Editing a minibinder against a bacterial acetyltransferase

The surface this binder covers runs across several strands, the loops around them and part of a helix. It mixes acidic side chains with hydrophobic patches, aromatic rings and a few basic residues. It belongs to the [ribosomal protein bS18]-alanine N-acetyltransferase from Eubacteriales, and the 67-residue binder meets it with two helices and neighbouring loops.

Target sequence: MIRRAEEGDIGGITELEHSALLHPWDIGDIERLVSSEGKNALVYEEDGAIVGYIGYSLVLDEAEIGNICVLDRYRRRGIASSLLDAVGEDLRRRGVATVFLEVEDGNDPAKALYLKKGFEVISVRRDYYGAGRDAHIMRWIL

Starting binder: MSEEELREAFRRYFDRTRRRDPDLPKSTILREFLAARGGPPPKPFSDAEMRVYRDVLERYREELRRR

Computed backbone of the complex, before any changes:
């Protein structure tokens, strides 16, 4: 089930990032994500464990999606899609008008998910993640 | 660099960048500014960076209200 992340979840989110991402955020970054004003995370909990999460932030009427992670053995079950839906609902309730994200060129599964939700590519930034690693900047108008 | 120095330097960078690319997200402009200064890879903004971001958004919204 999806719920807002709490301080007790920081360890589990950190472990999830390290298992799912090549360049995970460190525990201090996750702590700030969960604890700092204007930053948020939702967790997907199943079988007493965190199997997915989404980090995001907002300032005034704008928001940015950070990382989405799902445990590999829980993939292709719609968990990332459900997490995005939950963020959208939260952001609408909080008066957010526009959501942005950056996704690496070549990350086709993530781009497909975002396009399906209504994000559109608005810019391409060369070398954003390093030499030869471009980003697509996407926008979702809520 | 102090938060005040960050704010002023970013404000100048932001103004230049928006003249060239008016539709670029403000958060993206801030991330590119930080990266050009040898900043960390894409990560959650620090508290200071969030305050600088909020200041830029507030100023932009005031400009829109004035036309």

Nothing here is tested at the bench: all structures and binding outcomes are computed. Each mutant carries one binder edit and is compared with the baseline, the best design so far.

Is predicted binding stronger or weaker with K26->A? K26, in the binder's second helix, forms a salt bridge with target E62.

Result: Much stronger, and this mutant becomes the baseline. Alanine hardly reaches E62, but binder R61 now pairs with target D61 and E62, while binder L57 slips off target V59. Removing the lysine may let a better-placed arginine serve this acidic patch.

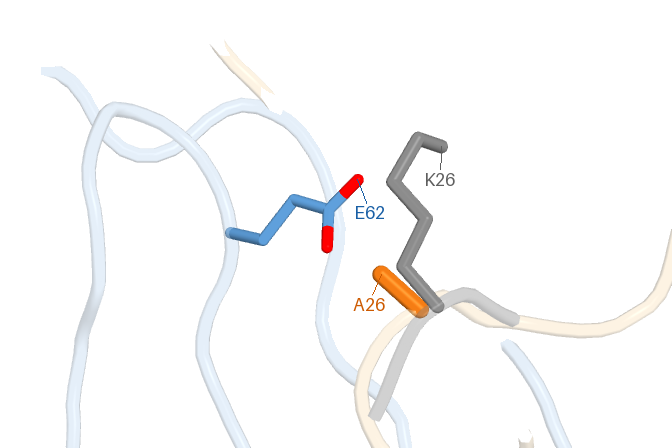
K26->A beside target E62, with the old side chain gray, the new one orange and target residues blue. Here and below, any dashes link polar atoms that lie close in one sampled model; a bond that most other predictions lack is treated as absent in the text.

What does L24->E do to predicted affinity? L24 sits in a binder loop, resting against target R125.

Result: It lowers it sharply. The glutamate makes a salt bridge with R125, but binder D21 and E32 already pair with that arginine. Another acid probably adds little while giving up leucine's nonpolar packing.

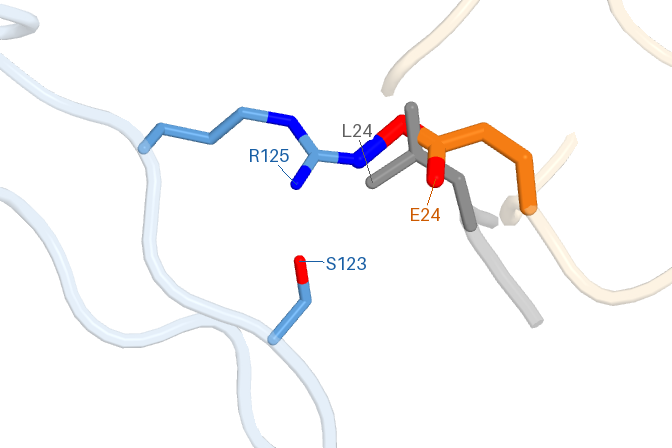
L24->E with target S123 and R125.

True or false: the S27->D mutant and the baseline are predicted to bind about equally? S27, in the second helix, only grazes target E64 and F100.

Result: False; the mutant is predicted to bind far worse. Aspartate presses against target E64 and lies near target E102. Repulsion between the negative charges is the likely cause.

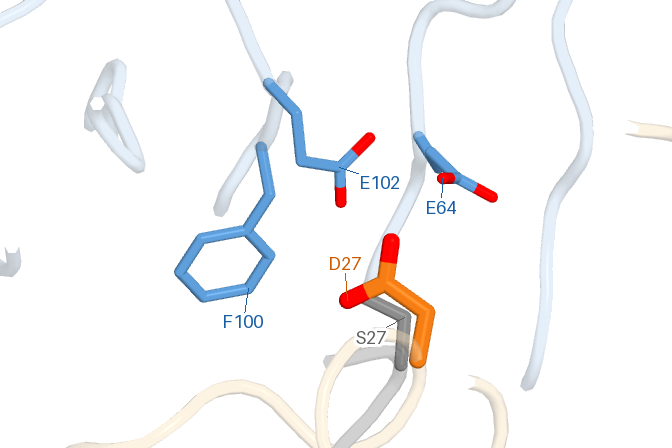
S27->D with target E64, F100 and E102.

Does T28->K compromise predicted binding? T28, next along the helix, hydrogen-bonds to target E102 and packs against target I137.

Result: Yes, it does. Lysine forms salt bridges with target E64 and E102 and still touches I137, so the contacts alone don't explain the loss. Perhaps a compact threonine fits here more easily than a long, charged chain that must shed water.

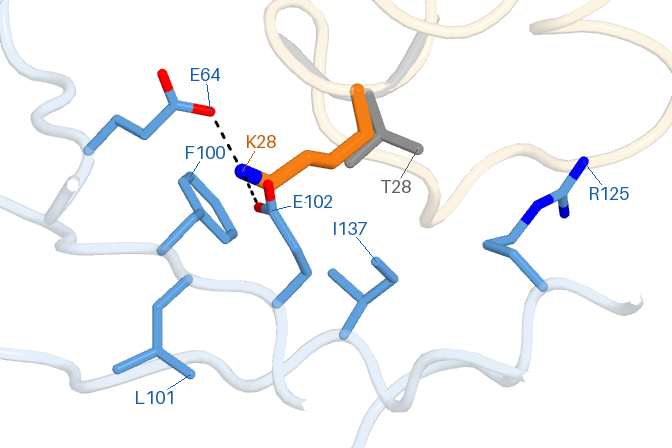
T28->K with target E64, F100, L101, E102, R125 and I137.

Would L57->R hurt the binder's modelled grip? L57, in the third helix, lies against target L60 and E62.

Result: Yes, it is predicted to weaken it. Arginine pairs with target D61 and E62, but the L60 contact disappears and binder R61 loses its bridge to E62. The new charge seems to compete with an existing one at the expense of hydrophobic contact.

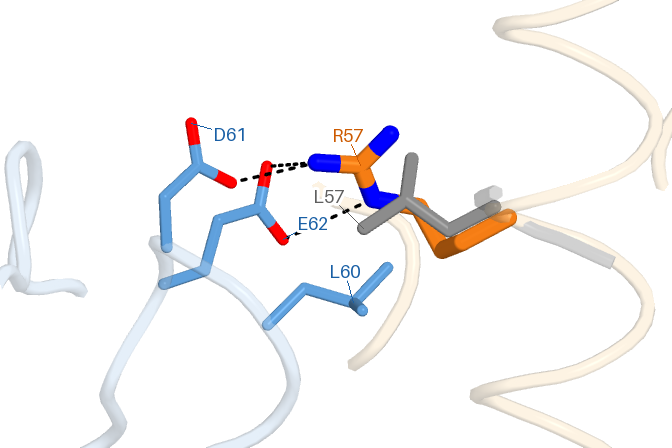
L57->R with target L60, D61 and E62.

How is predicted binding affected by P42->W? P42, in the loop between the second and third helices, touches target Y128 and Y129 and hydrogen-bonds through its backbone to target W25.

Result: Positively, and the edit joins K26->A in the baseline. Tryptophan keeps the backbone bond and reaches target H23. Binder P41 takes over against both tyrosines, and binder E32 also settles against Y128. The large ring probably extends the covered surface without leaving the tyrosines bare.

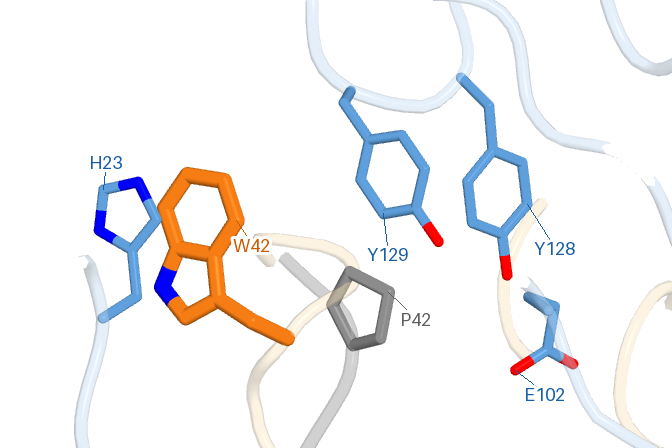
P42->W with target H23, E102, Y128 and Y129.

Does P25->S make predicted binding stronger or weaker? This binder loop proline nestles against target F100, I122 and I137.

Result: Much weaker. Serine keeps only the F100 contact. A small polar side chain is a poor match for this hydrophobic patch, and the loop may also miss proline's stiffness.

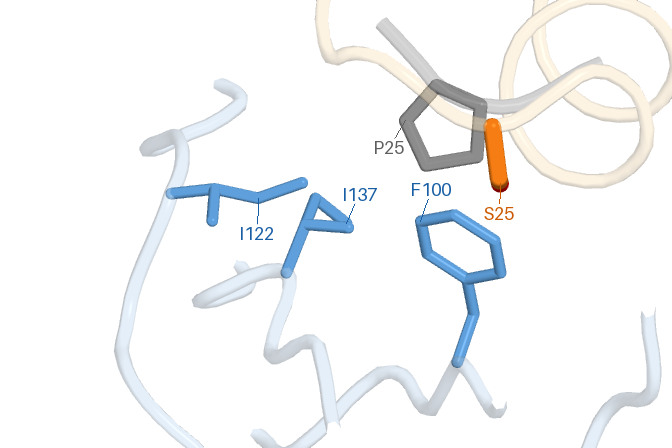
P25->S with target F100, I122 and I137.

What happens to predicted affinity with R54->F? R54, in the third helix, lies across target V59 and L60.

Result: It falls. Phenylalanine touches the same residues, and binder R61 packs against target E62, but binder M50 leaves V59, binder Y53 loses its hydrogen bond to E62, and binder L57 moves off E62 too. The rigid ring may disturb how the helix sits.

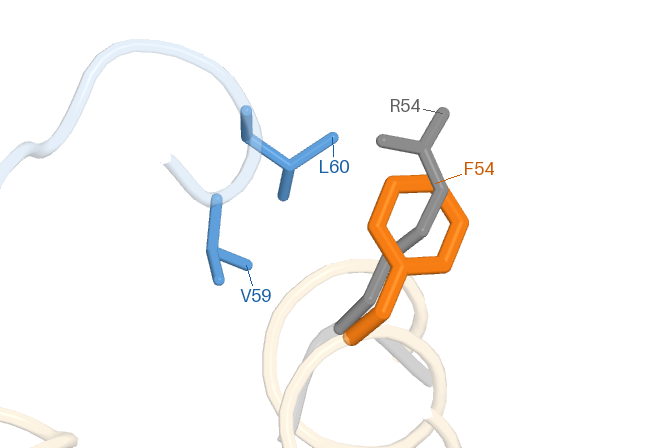
R54->F with target V59 and L60.

The claim is that D21->R leaves predicted binding about the same: true or false? D21, in a binder loop, forms a salt bridge with target R125.

Result: False; the mutant is predicted to bind worse. Arginine finds a hydrogen bond to target S123, and binder K43 gains a bridge to target D26. Yet attraction to R125 has become repulsion, which probably outweighs those gains.

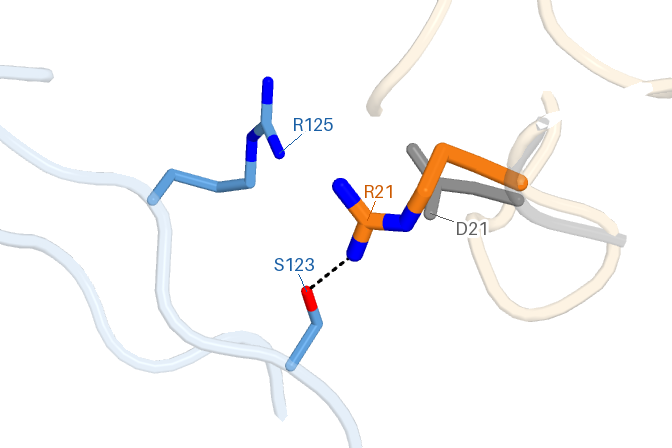
D21->R with target S123 and R125.

Is predicted binding compromised by R54->N? The baseline still has its arginine spanning target V59 and L60.

Result: Yes, severely. Asparagine reaches only V59, and a new contact between binder W42 and target Y129 does not compensate. Taken with the phenylalanine mutant, this suggests the position needs both reach and flexibility, which arginine's long chain supplies.

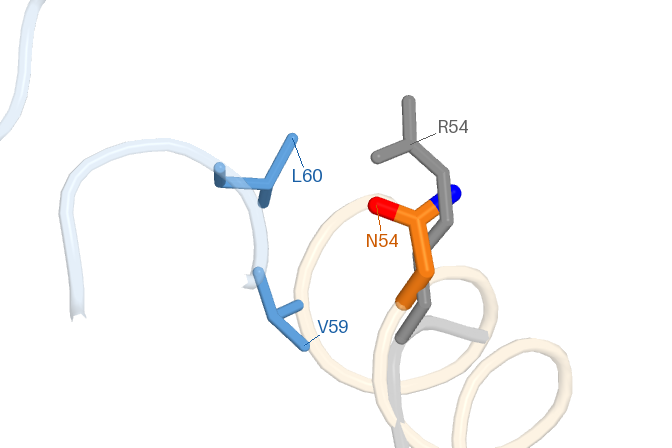
R54->N with target V59 and L60.

Would Y53->F loosen the modelled grip? Y53, in the third helix, packs against target V59 and hydrogen-bonds to target E62.

Result: Yes, by a wide margin. The ring stays on V59, but the hydrogen bond goes with the hydroxyl. Farther away, binder R31 loses its bridge to target E102, and both it and binder E32 leave target Y128. Some contacts form elsewhere, so the cost may reflect a wider shift as well as the missing bond.

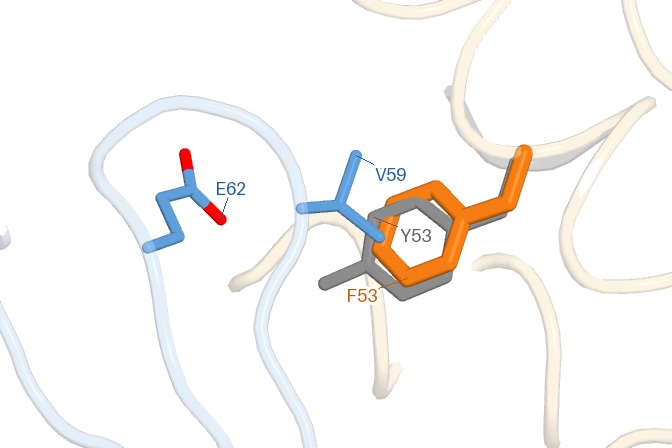
Y53->F with target V59 and E62.

How does F45->Y affect predicted binding? F45, in the loop before the third helix, only brushes target K39 and E64.

Result: Negatively. Tyrosine hydrogen-bonds to E64 and, through its backbone, to K39. However, binder R31 loses its bridge to target E102, binder P41 leaves target Y129, and binder W42 leaves target H23. Accommodating the hydroxyl may pull the loop from a better position.

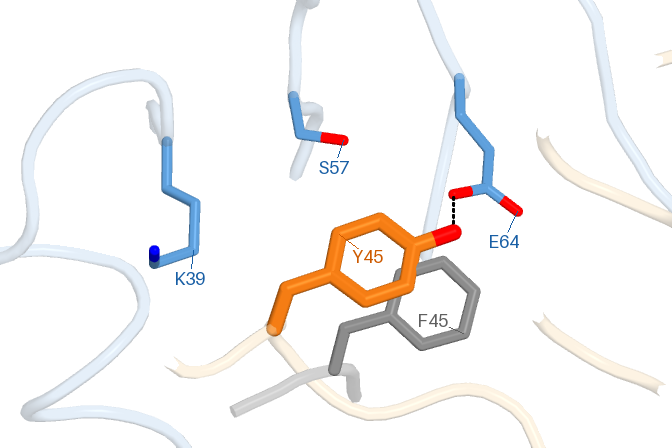
F45->Y with target K39, S57 and E64.

Stronger or weaker: what is predicted for L24->F? The baseline's leucine sits against target R125.

Result: Much weaker. Phenylalanine also touches R125, but binder D21 loses its bridge to it, binder E32 leaves target Y128, and binder Y53 loses its bond to target E62. Since glutamate also fares poorly here, leucine's size and shape seem to matter along with its nonpolar character.

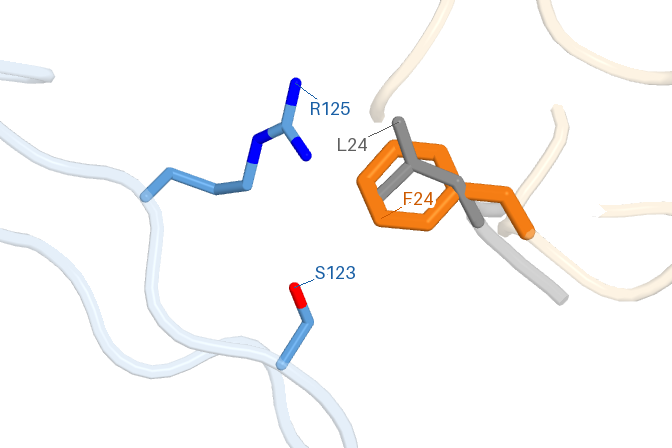
L24->F with target S123 and R125.

What does R31->H do to predicted affinity? R31, in the second helix, forms salt bridges with target E64 and E102 and packs against target Y128.

Result: It raises it, and the edit is carried into the baseline. Histidine hydrogen-bonds to E64 and rests against both E64 and Y128, while binder S27 also closes on E64. A compact ring may fit better than the long arginine. Binder Y53 and L57 lose their contacts with target E62, so the Y53 hydrogen bond is apparently dispensable in this setting.

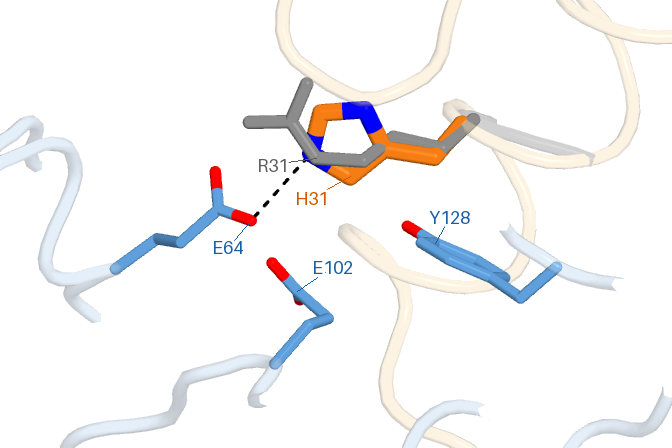
R31->H with target E64, E102 and Y128.

True or false: the D23->E mutant roughly matches the baseline in predicted binding? D23, in a binder loop, makes only glancing contact with target I122.

Result: True, they are about equal, and the baseline keeps aspartate. The longer glutamate reaches target R139 for a salt bridge. At the edge of the interface, where water competes for charges, such a pair may be worth little.

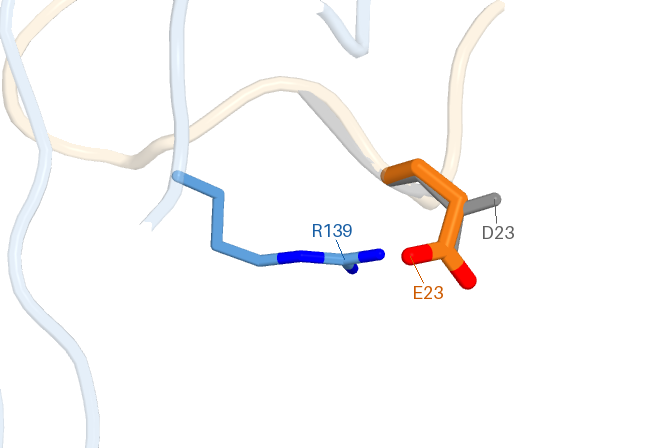
D23->E with target R139.

Does P44->H compromise predicted binding? P44, in the same binder loop as W42, packs against target W25 and D29.

Result: Yes, badly. Histidine hydrogen-bonds to D29 but leaves W25, while binder K43 loses its bridge to D29 and binder P41 leaves target Y129. Despite new hydrogen bonds from binder F45 and D47, the loop probably suffers without proline to shape it.

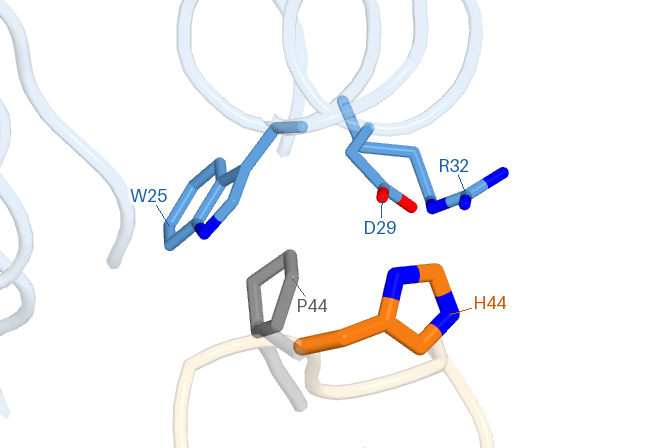
P44->H with target W25, D29 and R32.

Would E58->T hurt the modelled grip? E58, in the third helix, leans on target L60.

Result: No, binding is expected to hold steady, and the baseline stays as it is. Threonine scarcely reaches L60, which suggests this contact contributes little.

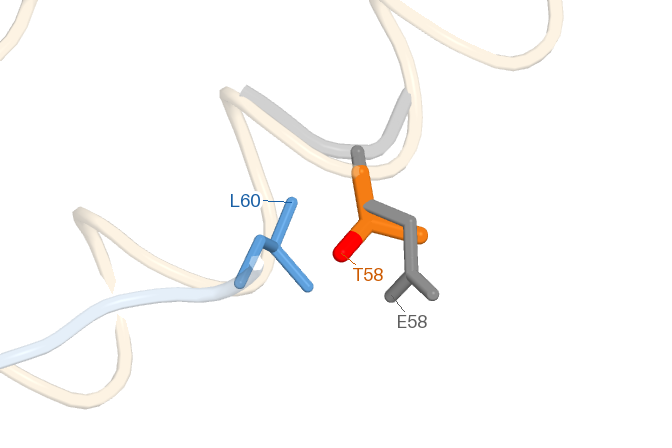
E58->T with target L60.

How is predicted binding affected by P44->I? The baseline's proline rests on target W25 and D29.

Result: Very negatively. Isoleucine keeps both contacts, but the second helix rearranges: binder T28 leaves target I137, and binder H31 switches its hydrogen bond from target E64 to target Y128. With both a polar and a hydrophobic replacement faring poorly, proline's hold on the backbone is the likeliest common explanation.

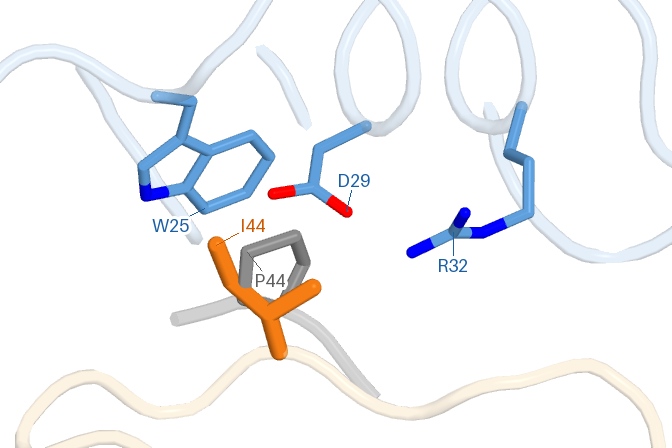
P44->I with target W25, D29 and R32.

Is the E32->W mutant's predicted binding stronger or weaker? Binder E32, in the second helix, pairs with target R125 and packs against target Y128.

Result: Far weaker. The model cannot place this mutant on the target reliably, so there are no new contacts to interpret. Tryptophan cannot make the salt bridge and may be too bulky, but that explanation is tentative.

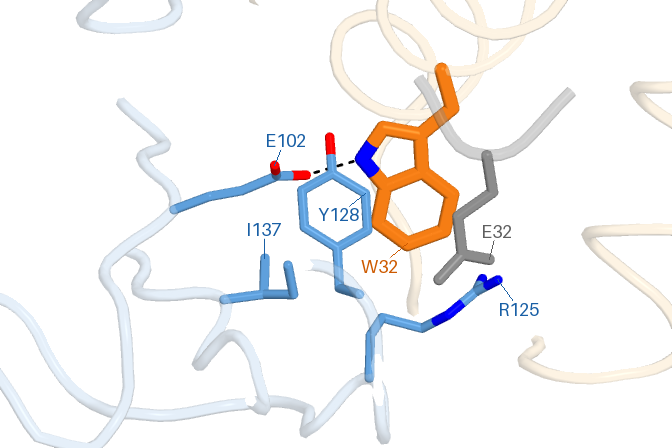
E32->W with target E102, R125, Y128 and I137.

The best design overall is K26->A/P42->W/R31->H. It is predicted to bind far better than the starting binder, with a confidently modelled interface.

Final binder: MSEEELREAFRRYFDRTRRRDPDLPASTILHEFLAARGGPPWKPFSDAEMRVYRDVLERYREELRRR

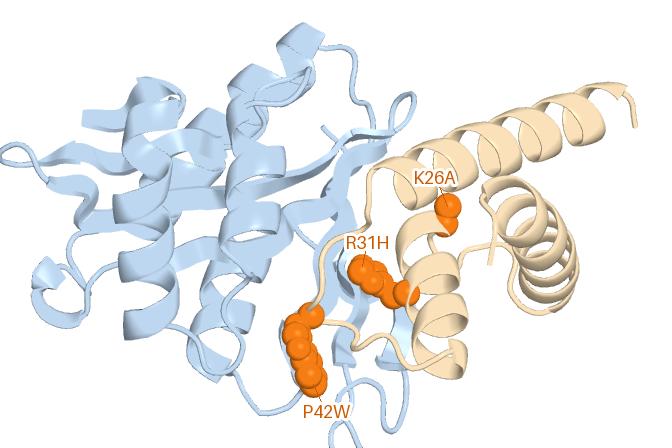
The whole final complex, with the target pale blue, the binder pale orange and side chains that differ from the start as orange spheres.

So what does this target want? Around target R125, the predictions favor acids at binder positions 21 and 32, with leucine at 24. The hydrophobic patch of target F100, I122 and I137 suits proline at binder 25, with threonine at 28 alongside. Near target E64, they favor a small, uncharged residue at binder 27 and histidine at 31.

In the binder's long loop, the predictions favor tryptophan at 42 against target H23, proline at 44 against target W25, and phenylalanine over tyrosine at 45. Target V59 and L60 are best served by binder Y53, the long chain of R54 and the nonpolar L57. Target D61 and E62 pair with binder R61 once position 26 is trimmed to alanine. Binder positions 23 and 58 look more forgiving, though each has only one substitution to go on.

The predictions argue against placing like charges near target R125 or E64, replacing the prolines at binder 25 and 44, and putting large rings at binder 24, 32 or 54. They also discourage adding a salt bridge just because a partner is within reach: on this surface, a side chain that fits and leaves its neighbours' packing intact tends to do better.